The target is low molecular weight phosphotyrosine protein phosphatase 2 (primo-2) from Drosophila melanogaster.

Target sequence: MGKRSQKSSVLMVCVGNLCRSPIAEAVMRDLVARAGLQGEWHVESAGIEDWHSGHQPDERALNVLARHNIEYNGKARVLAPEDFLEFDYIFAMDLSNLAALRRMAPKGTTAKLLILGNFGLKPDERIIEDPYYDIGEASFEEIYRQCSIACRNFLKQARLKQIM

Starting nanobody, numbered sequentially along the chain: EVQLVESGGGLVQPGGSLTLSCAASGSTFSSYRLAWYRQAPGKKRELVAGITSGGRTKYMDSVKGRFTISRDNAKNSVYLQMNSLRAEDTAVYYCAAHTWSEPYGRLDYWGQGTLVTVSS

Here is the predicted structure of the unmutated complex.
């Protein structure tokens, strides 16, 4: 029995699932919906650390999404071992996230572990930096911009079957 | 409710060192994300260094290799070791604690600040 349903599946990951990965999830889900692909794509997000489980995202993330007409109702959850078998793509926001994913991945992992920003962003913008400690919403708007470019580029490449 | 009190600021020559300390009151210090921020005259407050409850650190680029953030949960304290100080490090330094409450979301607590002056 295949672990994949009839849908392609994407898991967006950052440390706490409060700032970056909720934005990435929301942007990807919105892109999929606007393209009429809801029947073909499943999108979630999760965190590497579990102490934020059940929390709503940082209000700044929600504010940026709302300014771009994207509603988000998700809550933080911790990454689980079964995610590595259930998701086709697991996206890290930065290199520390990717290293953590590689350490956590069980034997038999079928998911592709990737840096989200490697899709369509310039080399000096490919790391989607942790905005948690920043003051104000400017870095969250920048994260929205980065995620929009990366998710659009990824979806295009995935539909042309160029991701291996 | 959390109260934060910074200490250790002062006048120092370029190339010198200072250690900033921040003592926290409150029942759940070990769960806080802690940080040092600074604000120079006429500038916005900016992150200097942060440390999670699990001990992971983050530094602004201009202080990497010169500053070290650490925490001591037994003493409810966070520290900033500042080495190789430069004139551009002159600022009021603020200790901050970032926590979460289910009905309120993220809650930020700030100290009163301690002045660091780097001058020859």
């Amino acid at each position: 029995m295949g672990k994949r349903s009839q849908k392609s599946s994407v898991l967006m990951v950052c440390v706490g699932n409060l700032c970056r990965s909720p934005i990435a999830e929301a942007v990807m889900r919105d892109l999929v919906a606007r393209a009429g692909l809801q029947g073909e794509w499943h999108v979630e997000s999760a965190g590497i650390e579990d102490w934020h489980s059940g929390h709503q995202p940082d209000e700044r993330a929600l504010n940026v999404l709302a300014r771009h007409n994207i509603e988000y109702n998700g809550k933080a959850r911790v990454l689980a071992p079964e995610d590595f078998l259930e998701f086709d793509y697991i996206f890290a926001m930065d290199l520390s996230n990717l290293a953590a994913l590689r350490r956590m991945a069980p034997k038999g992992t079928t998911a592709k572990l990737l840096i989200l920003g490697n899709f369509g962003l310039k080399p000096d913008e490919r790391i989607i930096e942790d905005p948690y400690y920043d003051i104000g919403e400017a870095s969250f708007e920048e994260i929205y911009r980065q995620c929009s470019i990366a998710c659009r580029n990824f979806l295009k490449q995935a539909r042309l079957k160029q991701i291996m | 409710e959390v109260q934060l009190v910074e200490s250790g600021g002062g006048l120092v020559q370029p190339g010198g060192s200072l250690t900033l300390s921040c003592a926290a009151s409150g029942s759940t210090f070990s769960s806080y994300r802690l940080a040092w921020y600074r604000q120079a005259p006429g500038k916005k407050r900016e992150l200097v260094a942060g440390i999670t409850s699990g001990g992971r650190t983050k530094y602004m680029d201009s202080v990497k290799g010169r500053f070290t953030i650490s925490r001591d949960n037994a003493k409810n304290s966070v520290y900033l070791q500042m080495n190789s100080l430069r004139a551009e490090d002159t600022a009021v330094y603020y200790c901050a604690a970032h926590t979460w409450s289910e009905p309120y979301g993220r809650l930020d607590y700030w100290g009163q600040g301690t002045l660091v002056t780097v001058s020859s």

All structures and outcomes described here are computed predictions, not measurements.

The first mutant makes three substitutions in the binder's CDR2: G to V at position 50, T to V at position 52 and S to L at position 53. It scores as poorly as the starting design. Neither settles into a reliable pose on the target, so the added hydrophobic bulk has no identifiable partner. The starting design remains the parent sequence.

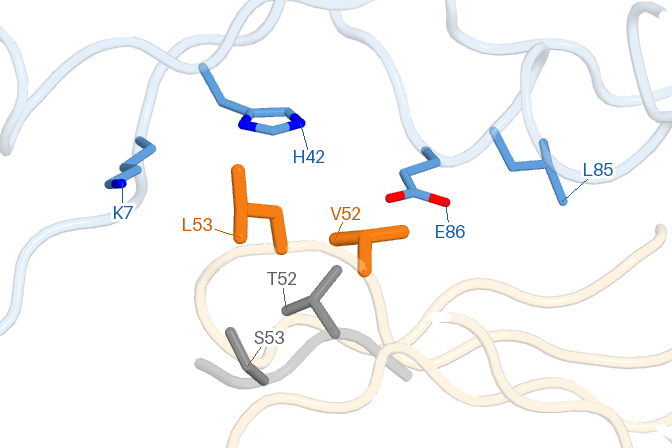
Binder substitutions S to L at position 53 and T to V at position 52 appear with target K7, H42, L85 and E86, the old binder overlaid on the new pose (old side chains gray, new orange, target blue). Throughout, dashed lines are the polar contacts of just the one model drawn; the text goes by what most predictions agree on, which may be fewer bonds.

Changing S to I at position 31, K to R at position 58 and D to K at position 61 also scores level with the parent sequence. A more hydrophobic CDR1 and a more positive framework still yield no defined binding mode, and the substitutions are dropped.

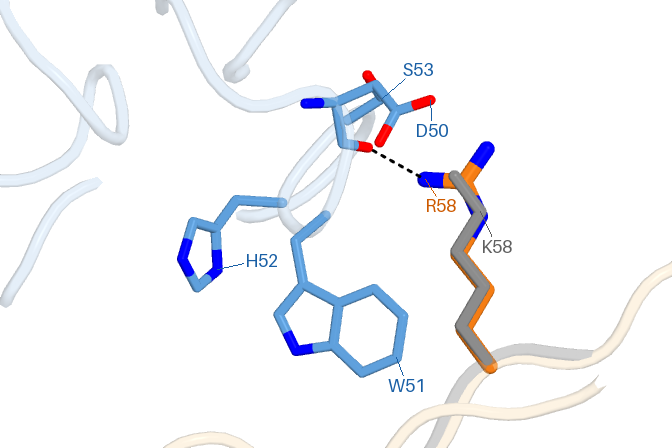
K to R at binder position 58 is shown in overlay with target D50, W51, H52 and S53.

The next mutant combines Y to N at position 32, R to Y at position 33 and K to R at position 58. It scores no better than the parent sequence. Shifting the aromatic ring one place along CDR1 and removing a positive charge leaves the placement uncertain, and nothing is kept.

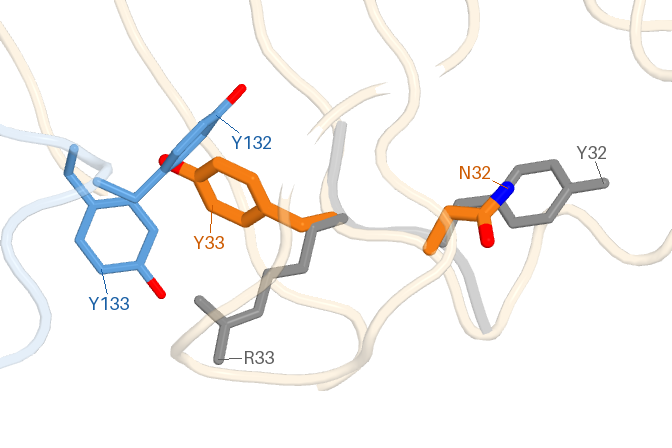
Y to N at binder position 32 and R to Y at position 33 are shown in overlay with target Y132 and Y133.

Substituting R to K at position 56 and Y to S at position 104 is predicted to strengthen binding. A credible pose now appears, in which binder K56 grazes target S96 and binder S104, in CDR3, grazes target Q56. Such faint contacts hardly explain the gain. Removing a bulky side chain may let the loops settle, but neither substitution is tested alone. This mutant becomes the parent sequence.

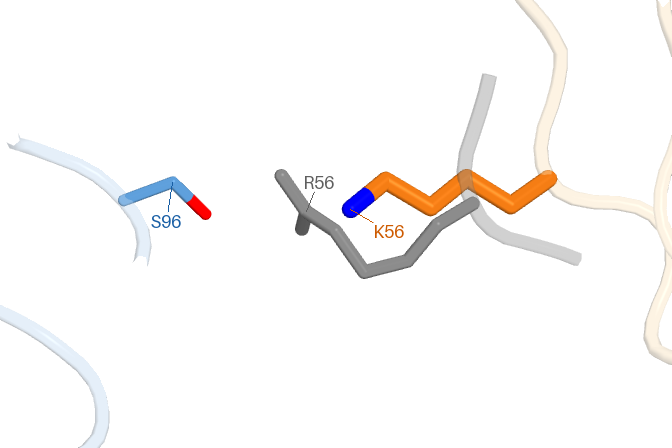
R to K at binder position 56 is shown with target S96.

A mutant with F to V at position 29, S to I at position 31 and K to R at position 56 is expected to be a weaker binder. In the parent sequence the two CDR1 residues make no lasting contact, and K56 only brushes target S96. The mutant nevertheless loses its defined pose, for reasons these contacts do not reveal, and is discarded.

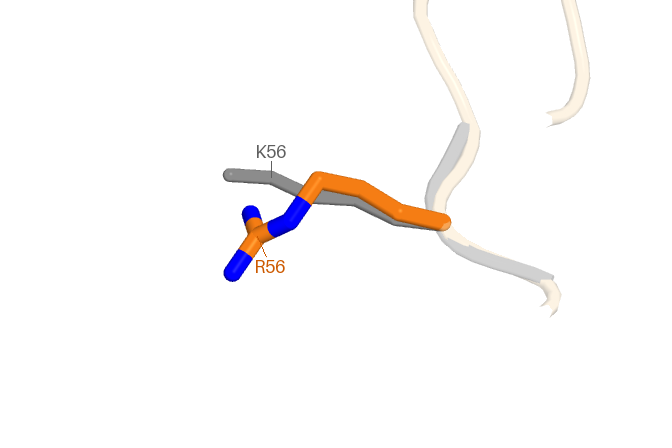
K to R at binder position 56 is shown in overlay, with no target residue near enough to draw.

Combining S to Y at position 53 with K to R at positions 56 and 58 is predicted to weaken binding. In the parent sequence, S53 has no steady partner, K56 skims target S96 and K58 lies against target Y133. The mutant cannot be placed reliably and is set aside. Arginine preserves lysine's charge, but its broad, flat end may fit differently in these surroundings.

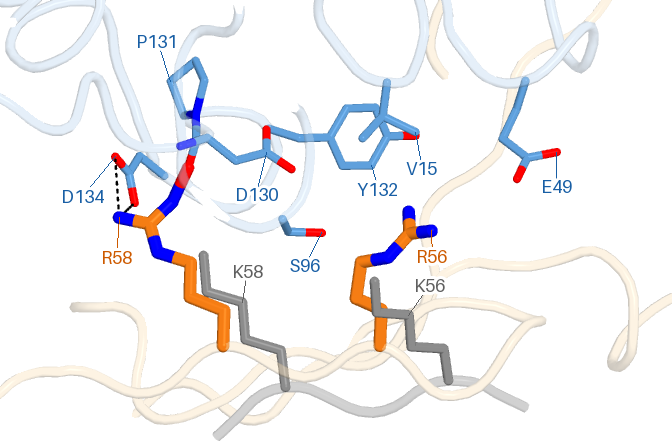
K to R at binder positions 56 and 58 is shown with target residues including E49, S96, D130 and Y132.

On its own, S to Y at position 53 is expected to enhance affinity. Where serine made no steady contact, the tyrosine rests against target W51, plausibly because its ring can reach and cover part of the indole. The result also points to one or both arginines as the previous mutant's liability. Y53 enters the parent sequence.

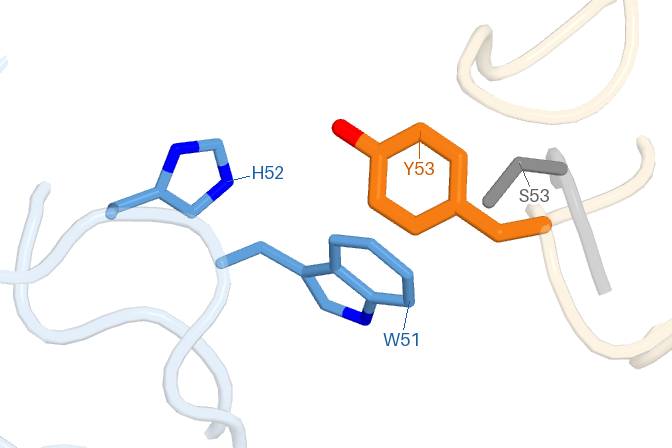
S to Y at binder position 53 is shown with target W51 and H52.

The next mutant carries R to E at position 33, W to Q at position 100 and R to Y at position 106. It scores far below the parent sequence. All three original residues are engaged. Binder R33 lies against target Y132 and Y133, while binder W100 contacts target L18, H55 and Q56 and hydrogen bonds to H55. Binder R106, although near the like charge of target R60, forms a salt bridge with target D58, leans on Y132 and hydrogen bonds to its backbone. Reversing one charge, removing another and giving up an indole leaves no dependable pose. The blame cannot be apportioned, and all three substitutions are rejected.

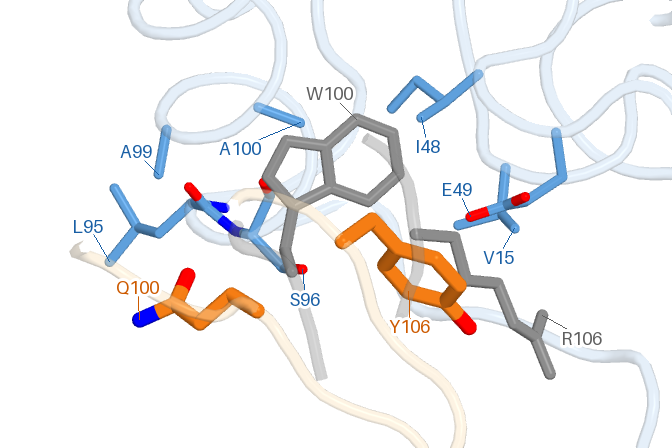
W to Q at binder position 100 and R to Y at position 106 are shown in overlay with target residues including V15, E49, L95 and S96.

Five substitutions come together next: S to I at position 31, Y to W at position 32, R to A at position 33, K to R at position 58 and L to T at position 107. The mutant is expected to be a stronger binder. Binder W32 meets target W51 and Y132, where tyrosine had no steady contact. The small A33 keeps target Y133 but gives up Y132, perhaps making room for the new indole. Binder R58 retains a hydrogen bond that lysine makes to the target D130 backbone and adds contact with Y133. Positions 31 and 107 stay unengaged. Better aromatic packing is a reasonable inference, and all five are carried forward.

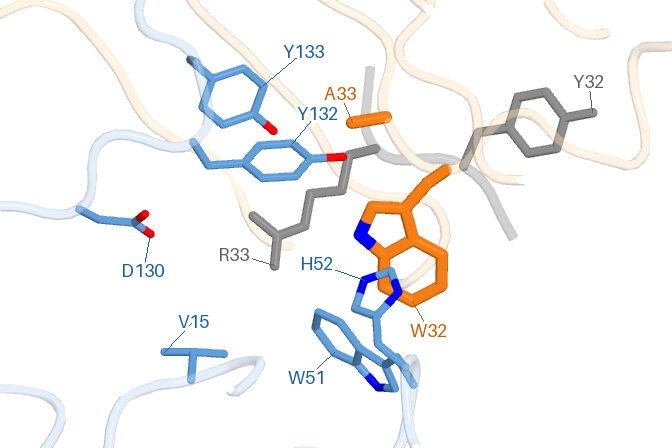
Y to W at binder position 32 and R to A at position 33 are shown with target residues including W51, H52, Y132 and Y133.

Changing T to I at position 52, R to H at position 58 and W to K at position 100 is expected to reduce affinity sharply. In the parent sequence, T52 just reaches target Y133, R58 engages D130 and Y133, and W100 covers L18 and H55. The mutant has no reliable pose and is dropped. Histidine may be too short to reach the target backbone, and lysine offers a charge in place of a broad ring. Both mutants lacking W100 fare very badly, which suggests that it matters without isolating its effect.

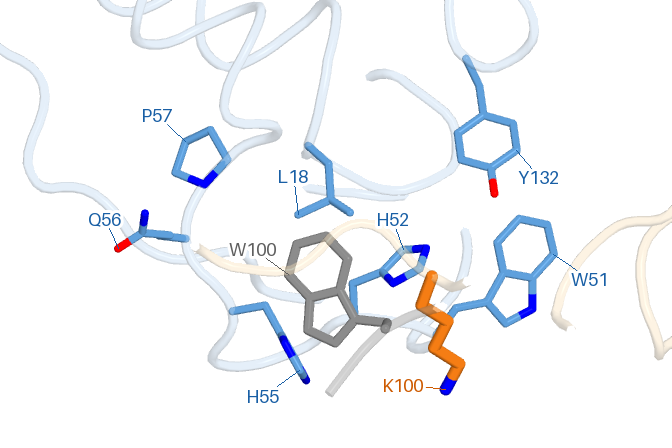
W to K at binder position 100 is shown with target residues including L18, H55 and Q56.

With W to A at position 32, I to F at position 51 and H to F at position 98, the binder scores below the parent sequence. Alanine loses the contacts with target W51 and Y132, and F98 keeps only Y133 of the two target tyrosines that histidine touched. Binder position 51 still hydrogen bonds to Y133, since it uses its backbone. Elsewhere, binder T52 and Y53 gain contact with target W51, and Y53 with H52, but A33 loses Y133 and R58 loses its bond to D130. The new packing apparently fails to repay the looser hold on the target's tyrosine loop, so the parent sequence stands.

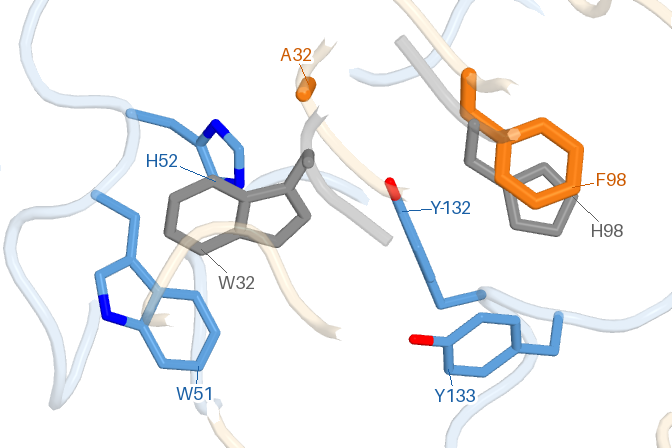
W to A at binder position 32 and H to F at position 98 are shown with target W51, H52, Y132 and Y133.

The combination of F to S at position 29, W to Y at position 32 and K to R at position 56 is predicted to strengthen binding. Binder Y32 keeps the packing against target W51 and Y132, adds H52 and hydrogen bonds to E49. Binder R56 forms a salt bridge with the same glutamate, where lysine had no steady partner. Binder S29 now brushes target W51, and W100 regains Q56. Both Y32 and R56 were present in the starting design, and R56 in two rejected reversions, so their value appears to depend on their neighbours. All three substitutions are kept.

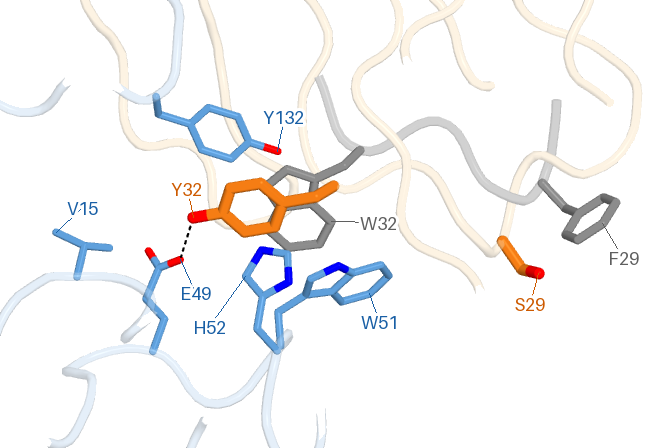
W to Y at binder position 32 and F to S at position 29 are shown with target V15, E49, W51, H52 and Y132.

A mutant with S to F at position 29, D to K at position 61 and T to E at position 107 scores about the same as the parent sequence. Phenylalanine, like serine, only grazes target W51, and the two charge changes fall at positions with no lasting target contact. This probably explains the indifference, and the parent sequence is retained.

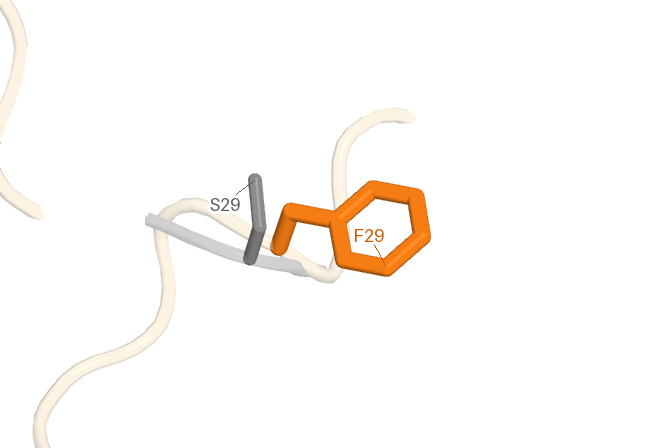
S to F at binder position 29 is shown, with no target residue near enough to draw.

Another mutant brings S to V at position 29, S to R at position 30, I to F at position 31, G to S at position 54 and R to K at position 58. It scores slightly above the parent sequence. Binder R30 turns a glancing contact with target W51 into packing, as suits a long side chain beside an indole. V29 loses its light touch on that tryptophan, F31 keeps one, and S54 just reaches target E49. Binder K58 holds the D130 backbone and Y133 as arginine did. The small gain may come from R30, though it is not isolated, and the whole set is adopted.

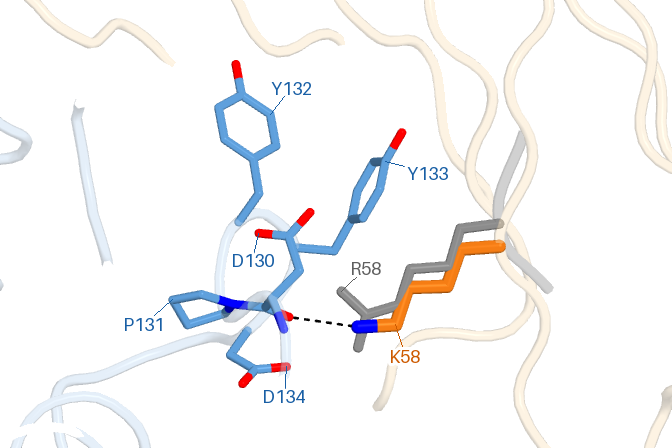
R to K at binder position 58 is shown with target D130, P131, Y132, Y133 and D134.

Substituting F to I at position 31 and S to H at position 104 is expected to enhance affinity. Position 31 remains at the fringe of target W51. Binder H104 lightly touches target Q56 and E59, where serine no longer had a steady partner, and binder R106 gains packing against target D58. Histidine may help seat CDR3, but the direct contacts are slight and the substitutions are not separated. Both are kept.

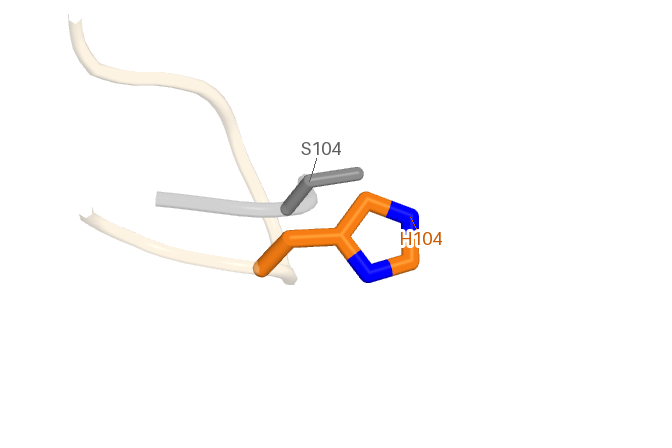
S to H at binder position 104 is shown, with no target residue near enough to draw.

This mutant is the best design overall, scoring far above the start with a confidently predicted interface: EVQLVESGGGLVQPGGSLTLSCAASGSTVRIYALAWYRQAPGKKRELVAGITYSGRTKYMDSVKGRFTISRDNAKNSVYLQMNSLRAEDTAVYYCAAHTWSEPHGRTDYWGQGTLVTVSS

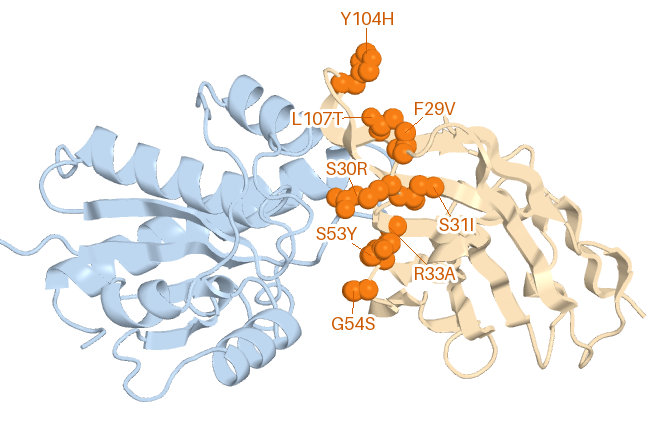
The final complex is shown with the target pale blue, the binder pale orange and side chains that differ from the start as orange spheres.

The predictions favor a binder that surrounds target Y132 and Y133 while also engaging the loop from E49 to D58. Around the tyrosines, they favor a small A33, H98 against both rings, and lysine or, in a suitable background, arginine at position 58 to reach the D130 backbone. Binder A35, Y37, L47 and the I51 backbone also meet Y133, while framework Y37, R45 and W110 cover target I135.

On the other loop, they favor an aromatic residue at binder position 32, with tyrosine able to pack on target W51 and share E49 with binder R56. Binder R30 adds packing on W51, and Y53 helps when introduced, although it is not among the final contacts. In CDR3, the broad ring of W100 suits target H55 and Q56, and the positive R106 links target D58 to the Y132 backbone. The predictions argue against mutants that replace these CDR3 anchors, shrink position 32 to alanine or shorten position 58 to histidine, and against assuming that lysine and arginine are interchangeable in every background.